Varying an antibody Fv against a bacterial Dabb family protein

The target is a bacterial Dabb family protein: MVKHIVMFKLAEKNQENLSQAMAALNSLRGNIETLKSLELGTDFLSSERSYDIVLSALFEDREGLKIYASHKNHLPVVEKMRSLCSSSIVVDYETE

The starting Fv, numbered sequentially along its heavy (H:) and light (L:) chains, is: VH: QVQLQESGPGLVKPSQTLSLTCSFSGFSLSDPDVVLGWIRQPSGKGLEWLAYIFHEDLKFYNPSLKSRLTISKDTSKNQVSLKITSVTAADTAVYFCARRHNLYFDYWGQGTLVTVSS VL: DIQMTQSTSSLSASVGDRVTITCRASQRVLYFFAWYQQKPGKAVKLLIYYADRLQSGVPSRFSGSGSGTDYTLTISSLQQEDFATYFCQQHFKSPTTFGQGTKLEIK

In silico complex, binder last:
């Protein structure tokens, strides 16, 4: 299995921008065949090093992740998140 | 089952305050994912969003009307209220409350007509 | 603000017709877009969300399409109960905005 973890930081943190981001990420559910599971979370601690949103996605293999990355239903979400966020960081790894 | 129903005065004189109430069932404003909004429609015209209220009593207003709008909630009664001050004939409309999910409105009330007239 | 334009305010059709209703956004909205049905004295009904996804309980004769700025609602075989006013909504950018509506009338 392959796990794709992304953390997003909103450029302007408020409840409406958080809703905008979560709605965009939620649109991925059931919309990309290689996406086996999707978990979204919002940060509750709000420390100086905290990001605001975490995405955790699961794929069968690296090919599944590659298909997801360029999928027509993923690209609009990427554009929306870039418009809302000042930063994102990613880790991709294989699960045992 | 989700239901929403608006109630209002029917007729309001110019310069007065218009007060509306949305009564709802089948969901709770205690749910952090629930947002409730007010939307209006002047006769023969399009829809105009007025305000949102969130679980944590956060409020957002349409900037064009912000100075005249007040949204509030009563969680014990499952009610949300909207006030519009200093009304004119331009405020004559059908007023809807609606539940927002992922930024689209999945359940609406039937609407209540408010006429601003002398 | 993103302006939503429904160029046709009124459309006449007969039962059984294939009907299309269009909506244009003043800038790209990237399918963060919905369609609604309105009948007098009744609650507004969500038909389509995310541009092409059918809301639960909505008949399959309704479909949505489009991308970028241009979006279409299609009714494949018009039924008597489909005579109503149809509104588009963008939820890509705050504030959310709606089209002025297209009224579908009996020919």
């Amino acid at each position: 299995m392959v796990k794709h973890i992304v953390m997003f930081k909103l450029a302007e943190k408020n409840q409406e921008n958080l809703s905008q981001a979560m709605a965009a990420l939620n649109s991925l559910r059931g919309n990309i065949e290689t996406l086996k599971s999707l978990e979204l979370g919002t940060d509750f601690l709000s420390s100086e090093r905290s990001y605001d949103i975490v995405l955790s996605a699961l794929f069968e293999d690296r090919e599944g992740l590659k298909i997801y990355a360029s999928h027509k239903n993923h690209l609009p979400v990427v554009e929306k998140m870039r418009s809302l966020c000042s930063s994102s960081i990613v880790v991709d790894y294989e699960t045992e | 089952q989700v239901q929403l129903q608006e109630s209002g005065p029917g007729l309001v004189k110019p310069s007065q305050t218009l007060s509306l109430t949305c009564s709802f069932s089948g969901f709770s404003l205690s749910d952090p994912d629930v947002v409730l909004g007010w939307i209006r429609q002047p006769s023969g015209k399009g829809l105009e969003w007025l305000a949102y209220i969130f679980h944590e009593d956060l409020k957002f207003y349409n900037p064009s009307l912000k100075s005249r709008l007040t949204i509030s909630k009563d969680t014990s009664k499952n009610q949300v209220s909207l006030k519009i001050t200093s009304v004119t004939a331009a405020d004559t409309a059908v007023y809807f409350c609606a539940r927002r999910h992922n930024l689209y409105f999945d359940y609406w009330g039937q609407g209540t007509l408010v006429t601003v007239s002398s | 603000d993103i302006q939503m334009t429904q160029s046709t305010s009124s459309l006449s059709a007969s039962v059984g017709d294939r009907v299309t209703i269009t909506c244009r956004a003043s800038q790209r909205v990237l399918y963060f877009f919905a369609w609604y049905q309105q009948k007098p004295g009744k609650a507004v009904k969500l038909l389509i969300y995310y541009a092409d996804r059918l809301q639960s309980g909505v008949p399959s004769r309704f479909s949505g399409s489009g991308s970028g700025t241009d979006y279409t609602l299609t009714i494949s075989s018009l039924q008597q109960e489909d005579f109503a006013t149809y509104f588009c909504q963008q939820h890509f950018k705050s504030p959310t905005t709606f089209g002025q509506g297209t009224k579908l009338e009996i020919k």

Every structure and binding outcome here is a computed prediction, with no measurement behind it.

Should we worry that H:Y52L with H:N102E might wreck binding? Yes, binding is predicted to worsen greatly. In the starting design, H:Tyr52 grazes target Glu16 and H:Asn102 rests against target Ala23. The variant cannot be placed reliably on the target, so there are no new contacts to explain the loss or divide the blame. The starting design remains the incumbent, the best so far.

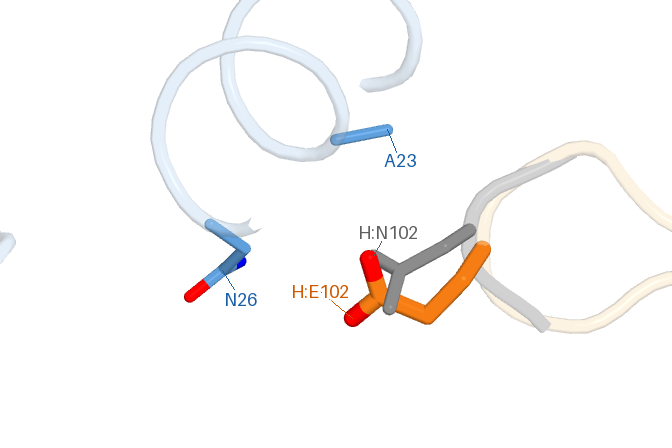
H:N102E is shown near target Ala23 and Asn26, with the old side chain gray, the new one orange and target residues blue. Here and below, any dashes link polar atoms that lie close in one sampled model; the text goes by what most predictions agree on, which may be fewer bonds.

Is H:Y52S with H:F60E a gain, a loss or a wash? A large predicted loss. H:Phe60 starts out against target Glu16, where a glutamate might suffer charge repulsion. This variant also lacks a dependable modelled pose, however, and it again removes H:Tyr52, which may matter more than its faint contact suggests. Neither change is kept.

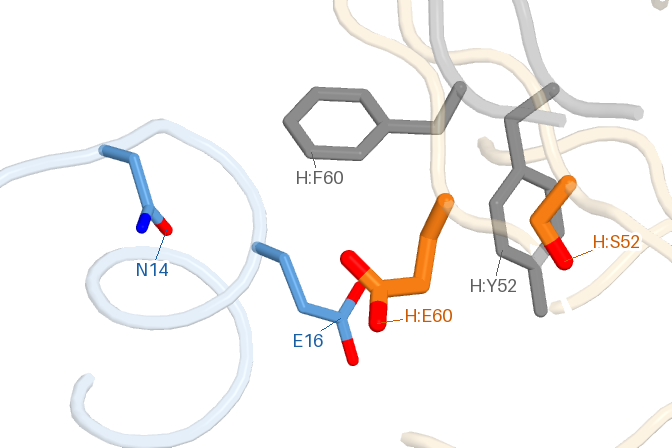
H:F60E and H:Y52S are shown with target Asn14 and Glu16.

What would you expect from H:L58E with H:F60M, both in CDR-H2? Expect much stronger binding. H:Leu58 simply leans on target Gln15, whereas glutamate keeps that contact, hydrogen-bonds to the Gln15 backbone and reaches target Asn14. H:Met60 takes over the phenylalanine's contact with target Glu16.

Elsewhere, H:Phe54 now meets target Glu16, H:Asn102 hydrogen-bonds to target Asn26, and L:Arg53 bonds to the backbone of target Arg29. A carboxylate can accept a backbone hydrogen bond where leucine cannot, which plausibly helps, but the trial does not separate the changes. Both enter the incumbent.

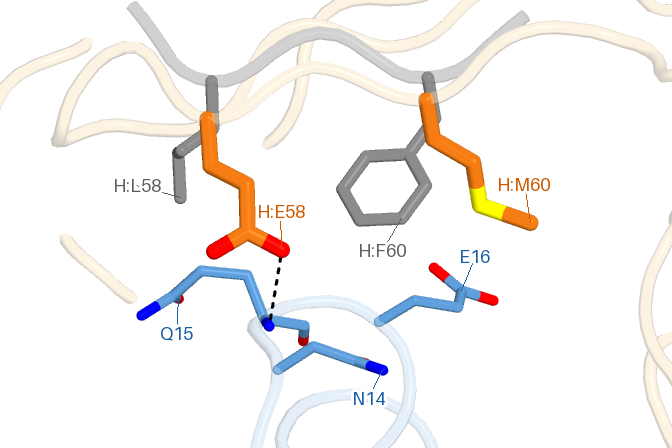
H:L58E and H:F60M are shown with target Asn14, Gln15 and Glu16.

Would H:E56N with L:Y31I tighten or loosen the grip on the target? Tighten it greatly, by prediction. In CDR-H2, H:Glu56 has no lasting target contact, while asparagine settles against target Gln15. A neutral amide may sit more comfortably than an acid near H:Glu58 and target Glu16. In CDR-L1, isoleucine meets target Pro76 as the tyrosine does, offering a compact nonpolar surface to the proline ring. Either change could be responsible, and both are carried forward.

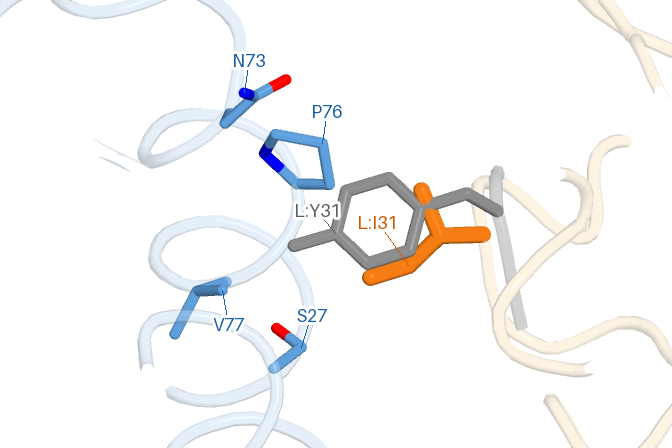
L:Y31I is shown with target Ser27, Asn73, Pro76 and Val77.

Does L:Y50S affect how the Fv binds? It seems to: predicted binding weakens. L:Tyr50 in CDR-L2 hydrogen-bonds to the backbone of target Ala23 and lies against target Ser27. Serine only brushes Ser27, and the snug contacts of H:Asn102 with Ala23 and L:Arg53 with Ser27 also disappear. Serine still has a hydroxyl, but probably cannot deliver it to the target helix without the ring's reach. The tyrosine stays.

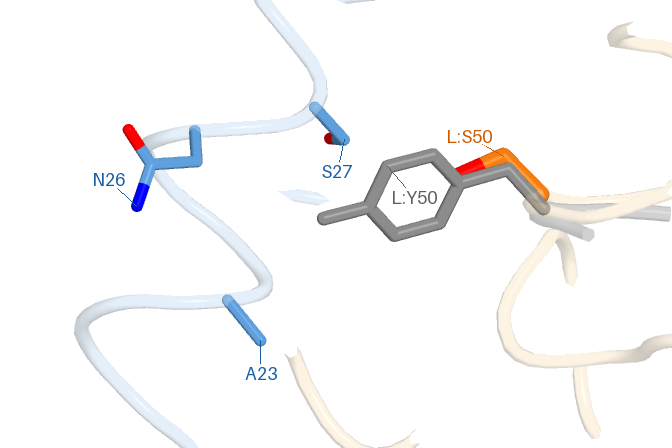
L:Y50S is shown with target Ala23, Asn26 and Ser27.

Does L:H91A give the target a stronger partner than the incumbent? Yes, a stronger one is predicted. L:His91 in CDR-L3 only skims target Gln20, and alanine makes no persistent contact, so the contacts do not explain the gain. A smaller side chain might let the neighbouring loops settle, though that is conjecture. The alanine joins the incumbent.

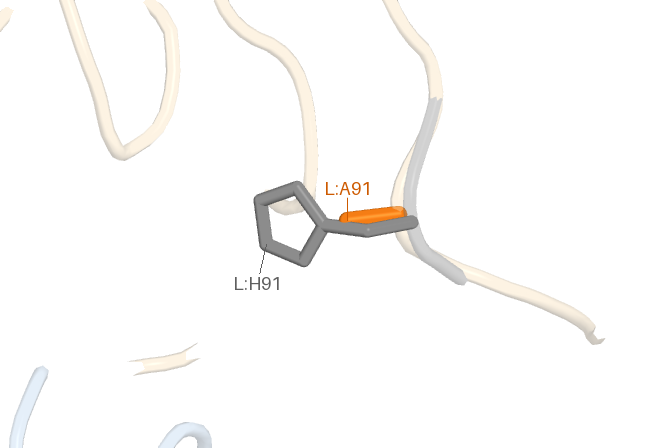
L:H91A is shown with no target residue close enough to draw.

Is there reason to fear that H:L103Q might spoil binding? No, it appears to leave predicted binding alone. H:Leu103 in CDR-H3 nestles against target Ser19, Gln20 and Ala23. Glutamine still lies against Gln20 and Ala23, and forms hydrogen bonds to Ser19 and Gln20. Those bonds may only repay the cost of taking an amide out of water. With no clear gain, the leucine stays.

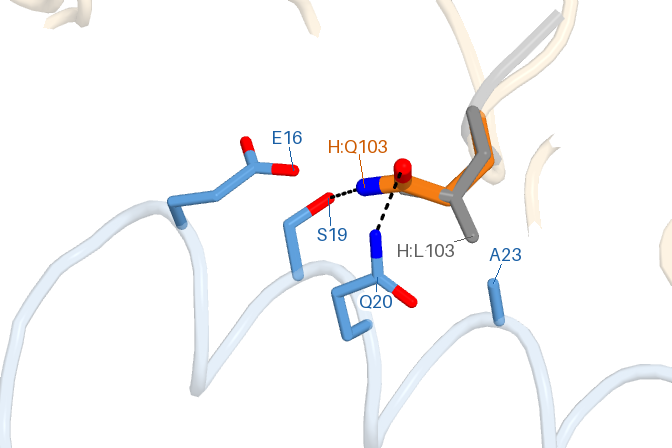
H:L103Q is shown with target Glu16, Ser19, Gln20 and Ala23.

Does H:E58V with H:R100V come out as a gain, a loss or a wash? A predicted loss. H:Val58 still touches target Gln15, but its side chain cannot make the glutamate's bond to the backbone. In CDR-H3, H:Arg100 forms a salt bridge with target Glu16 and a hydrogen bond to target Ser19, and valine holds neither. H:Phe54 also slips off Glu16, and H:Asn56 off Gln15. Losing the polar links at either position could account for the result, and the incumbent stands.

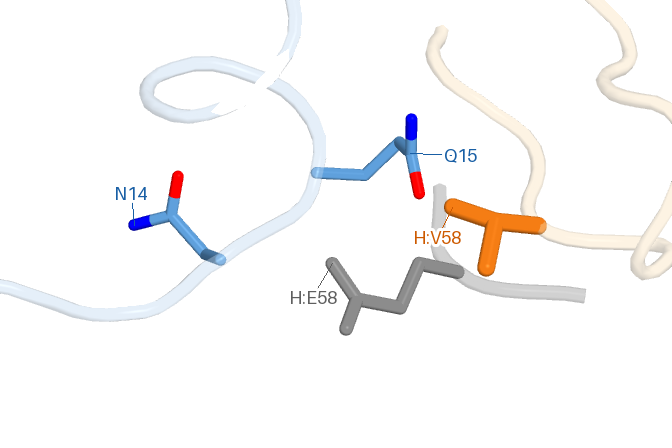
H:E58V is shown with target Asn14 and Gln15.

What should happen if H:R100T and L:R53H are applied together? Expect weaker binding. Threonine is short and uncharged, and gives up the links from H:Arg100 to target Glu16 and Ser19. In CDR-L2, L:Arg53 lies along target Ser27 and bonds to its backbone, whereas histidine merely grazes target Asn31. H:Leu103 also loses its contact with target Ala23. Both sites may need arginine's reach, though their shares of the loss are unknown. Both arginines are retained.

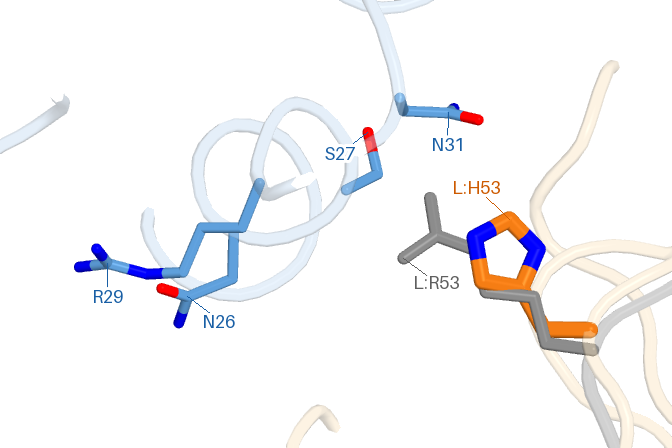
L:R53H is shown with target Asn26, Ser27, Arg29 and Asn31.

Would H:M60K make the hold tighter or looser? Neither, according to the prediction. Lysine rests against target Glu16 just as methionine does, and no salt bridge appears despite the opposite charges. The flexible stem of the side chain probably supplies the contact, with little help from the charged tip. The incumbent keeps methionine.

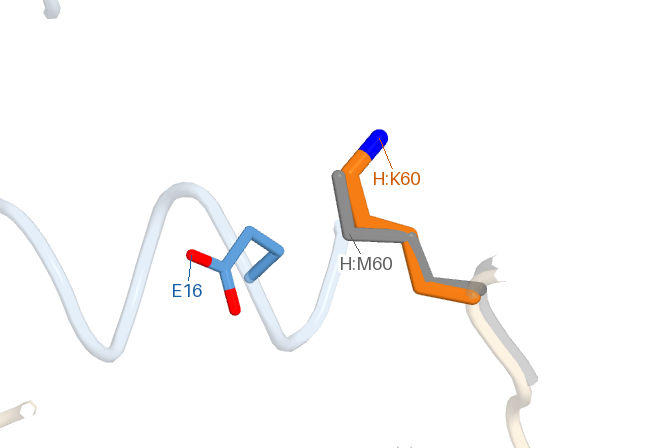
H:M60K is shown with target Glu16.

Do H:E58D and H:L103R together make a difference to binding? They seem to: modelled binding weakens sharply. Aspartate, a carbon shorter than H:Glu58, stays against target Gln15 but loses the backbone hydrogen bond. Arginine keeps the contacts of H:Leu103 and adds a salt bridge to target Glu16 and a hydrogen bond to target Ser19, while L:Ser94 gains a bond to Glu16.

These additions make so large a loss hard to read from the contacts. The shorter acid may be costly, or the arginine may crowd bulk and positive charge into a site already served by H:Arg100. Neither change is adopted.

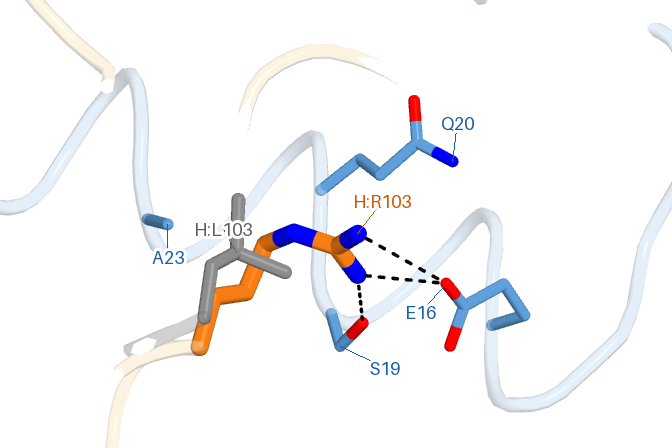
H:L103R is shown with target Glu16, Ser19, Gln20 and Ala23.

Would L:R28N make a stronger partner than the incumbent? No, an equivalent one is predicted. L:Arg28 in CDR-L1 forms a salt bridge with target Glu79, and asparagine has no stable contact to replace it. The bridge may be worth little because water competes well for both charges, as often happens at the rim of an interface. The incumbent is unchanged.

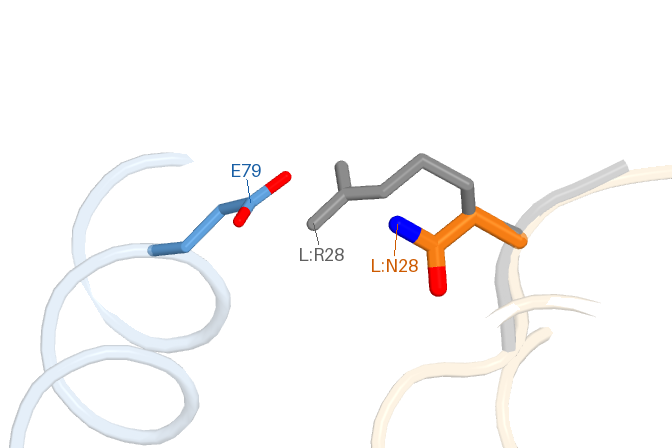
L:R28N is shown with target Glu79.

Should we be concerned that H:R100K with L:R28N might harm binding? Yes, binding is predicted to worsen. L:Asn28 again drops the bridge to target Glu79, but that change alone makes little difference, which points to H:R100K. Lysine preserves the salt bridge with target Glu16 and loses the hydrogen bond to target Ser19. Positive charge alone thus seems insufficient, perhaps because it takes arginine's broad guanidinium group to engage both residues. The pair is set aside.

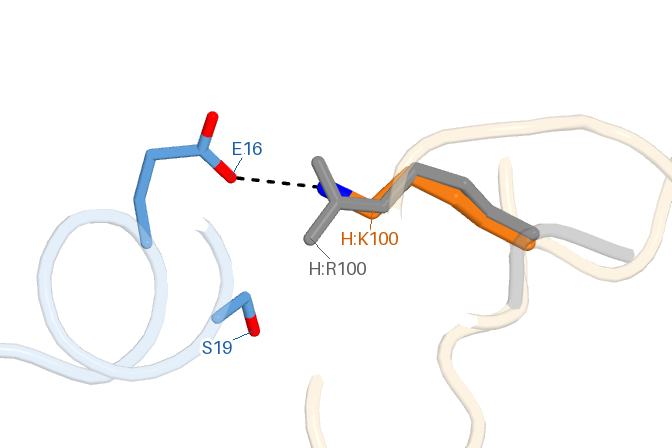
H:R100K is shown with target Glu16 and Ser19.

How does H:H55Q with H:L103R fare: gain, loss or wash? A heavy loss is predicted. H:His55 in CDR-H2 hydrogen-bonds to target Gln15, and glutamine fails to keep hold of the target. H:Arg103 again adds links to target Glu16 and Ser19, with L:Ser94 bonding to Glu16. Both trials containing this arginine fare badly, which casts suspicion on it, but each also removes a hydrogen bond to Gln15. The cause stays open, and the incumbent remains.

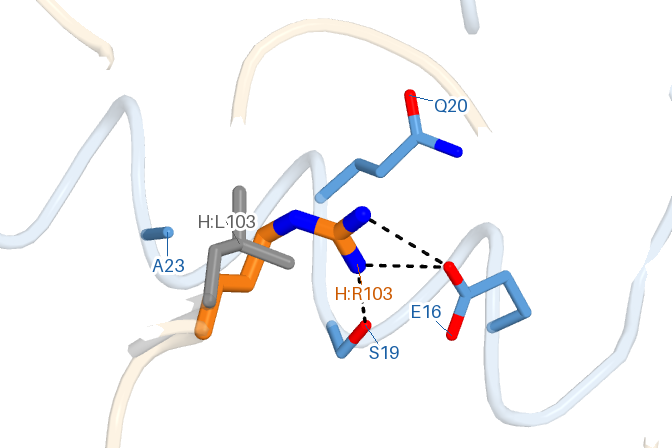
H:L103R is shown beside target Glu16, Ser19, Gln20 and Ala23.

What would you anticipate from H:N56Q? Expect roughly unchanged binding. H:Asn56 sits against target Gln15, which the longer glutamine only skims, while H:Glu58 picks up a contact with target Asn14. These small shifts may cancel, or being a neutral amide may matter more here than exact fit. The asparagine stays.

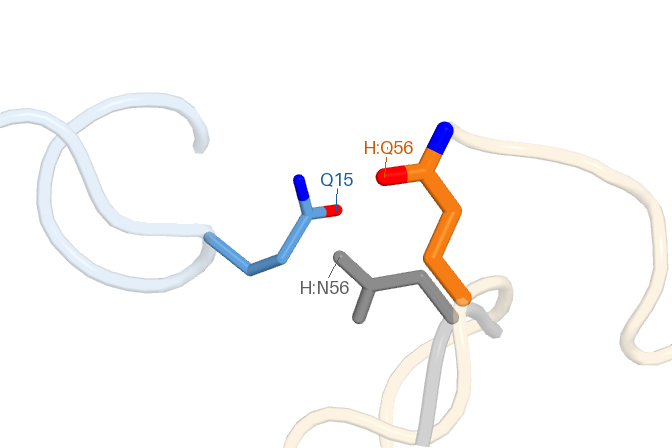
H:N56Q is shown with target Gln15.

Would L:F92Q tighten the grip or loosen it? Neither is predicted. L:Phe92 in CDR-L3 lies against target Lys80 and hydrogen-bonds to it through the binder's backbone. Glutamine keeps both interactions and adds a side-chain hydrogen bond. The backbone bond needs no particular side chain, and the new polar link may just offset the loss of the ring. The phenylalanine is retained.

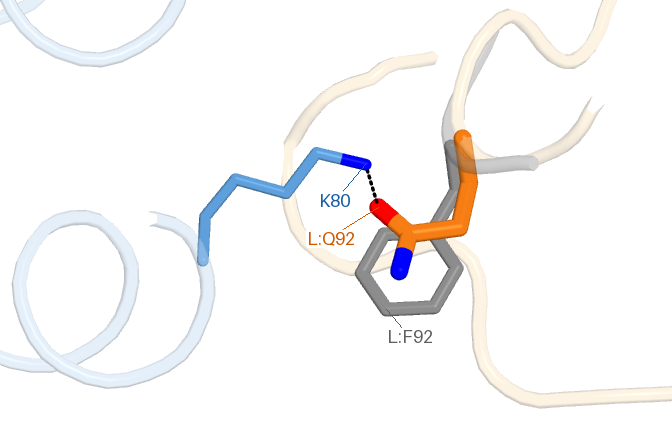
L:F92Q is shown with target Lys80.

The best design overall carries H:E56N, H:L58E, H:F60M, L:Y31I and L:H91A. It is predicted to bind far better than the start, and its interface is modelled with confidence.

Its sequence is: VH: QVQLQESGPGLVKPSQTLSLTCSFSGFSLSDPDVVLGWIRQPSGKGLEWLAYIFHNDEKMYNPSLKSRLTISKDTSKNQVSLKITSVTAADTAVYFCARRHNLYFDYWGQGTLVTVSS VL: DIQMTQSTSSLSASVGDRVTITCRASQRVLIFFAWYQQKPGKAVKLLIYYADRLQSGVPSRFSGSGSGTDYTLTISSLQQEDFATYFCQQAFKSPTTFGQGTKLEIK

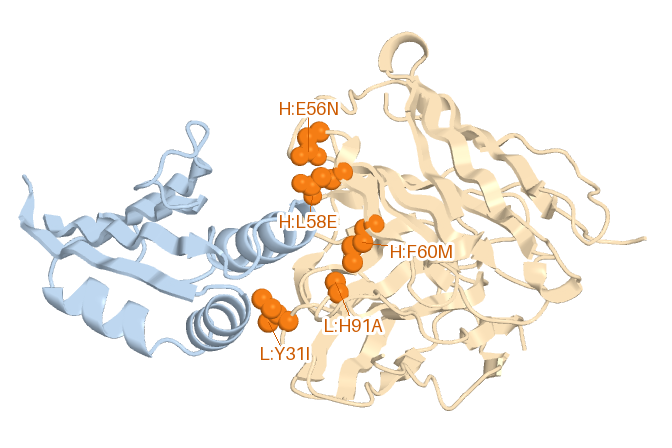
The whole final complex is shown with the target pale blue, the binder pale orange and the side chains that differ from the start as orange spheres.

Against this target, the predictions favor a binder that follows the helix from Gln15 to Ser27 with side chains long enough to make well-placed hydrogen bonds. The clearest cases are H:Arg100, which spans target Glu16 and Ser19, and L:Tyr50, which reaches the backbone of target Ala23. Around target Gln15, the favored set is H:His55, a neutral amide at H:56 and H:Glu58, alongside the unvaried H:Phe54, while L:Arg53 holds the backbone of target Ser27. Support for these comes mostly from paired changes, as it does for L:Ile31. At L:91, the small alanine is favored over histidine in its own right.

The predictions allow methionine or lysine at H:60 and leucine or glutamine at H:103. Opposite target Glu79 and Lys80, they accept arginine or asparagine at L:28 and phenylalanine or glutamine at L:92. They argue against shortening L:Tyr50 or replacing H:Arg100, even with lysine. Less certainly, they warn against replacing H:Tyr52, shortening H:Glu58, and placing glutamate at H:60 or H:102 or arginine at H:103. An extra hydrogen bond or salt bridge is not enough, by itself, to expect stronger binding.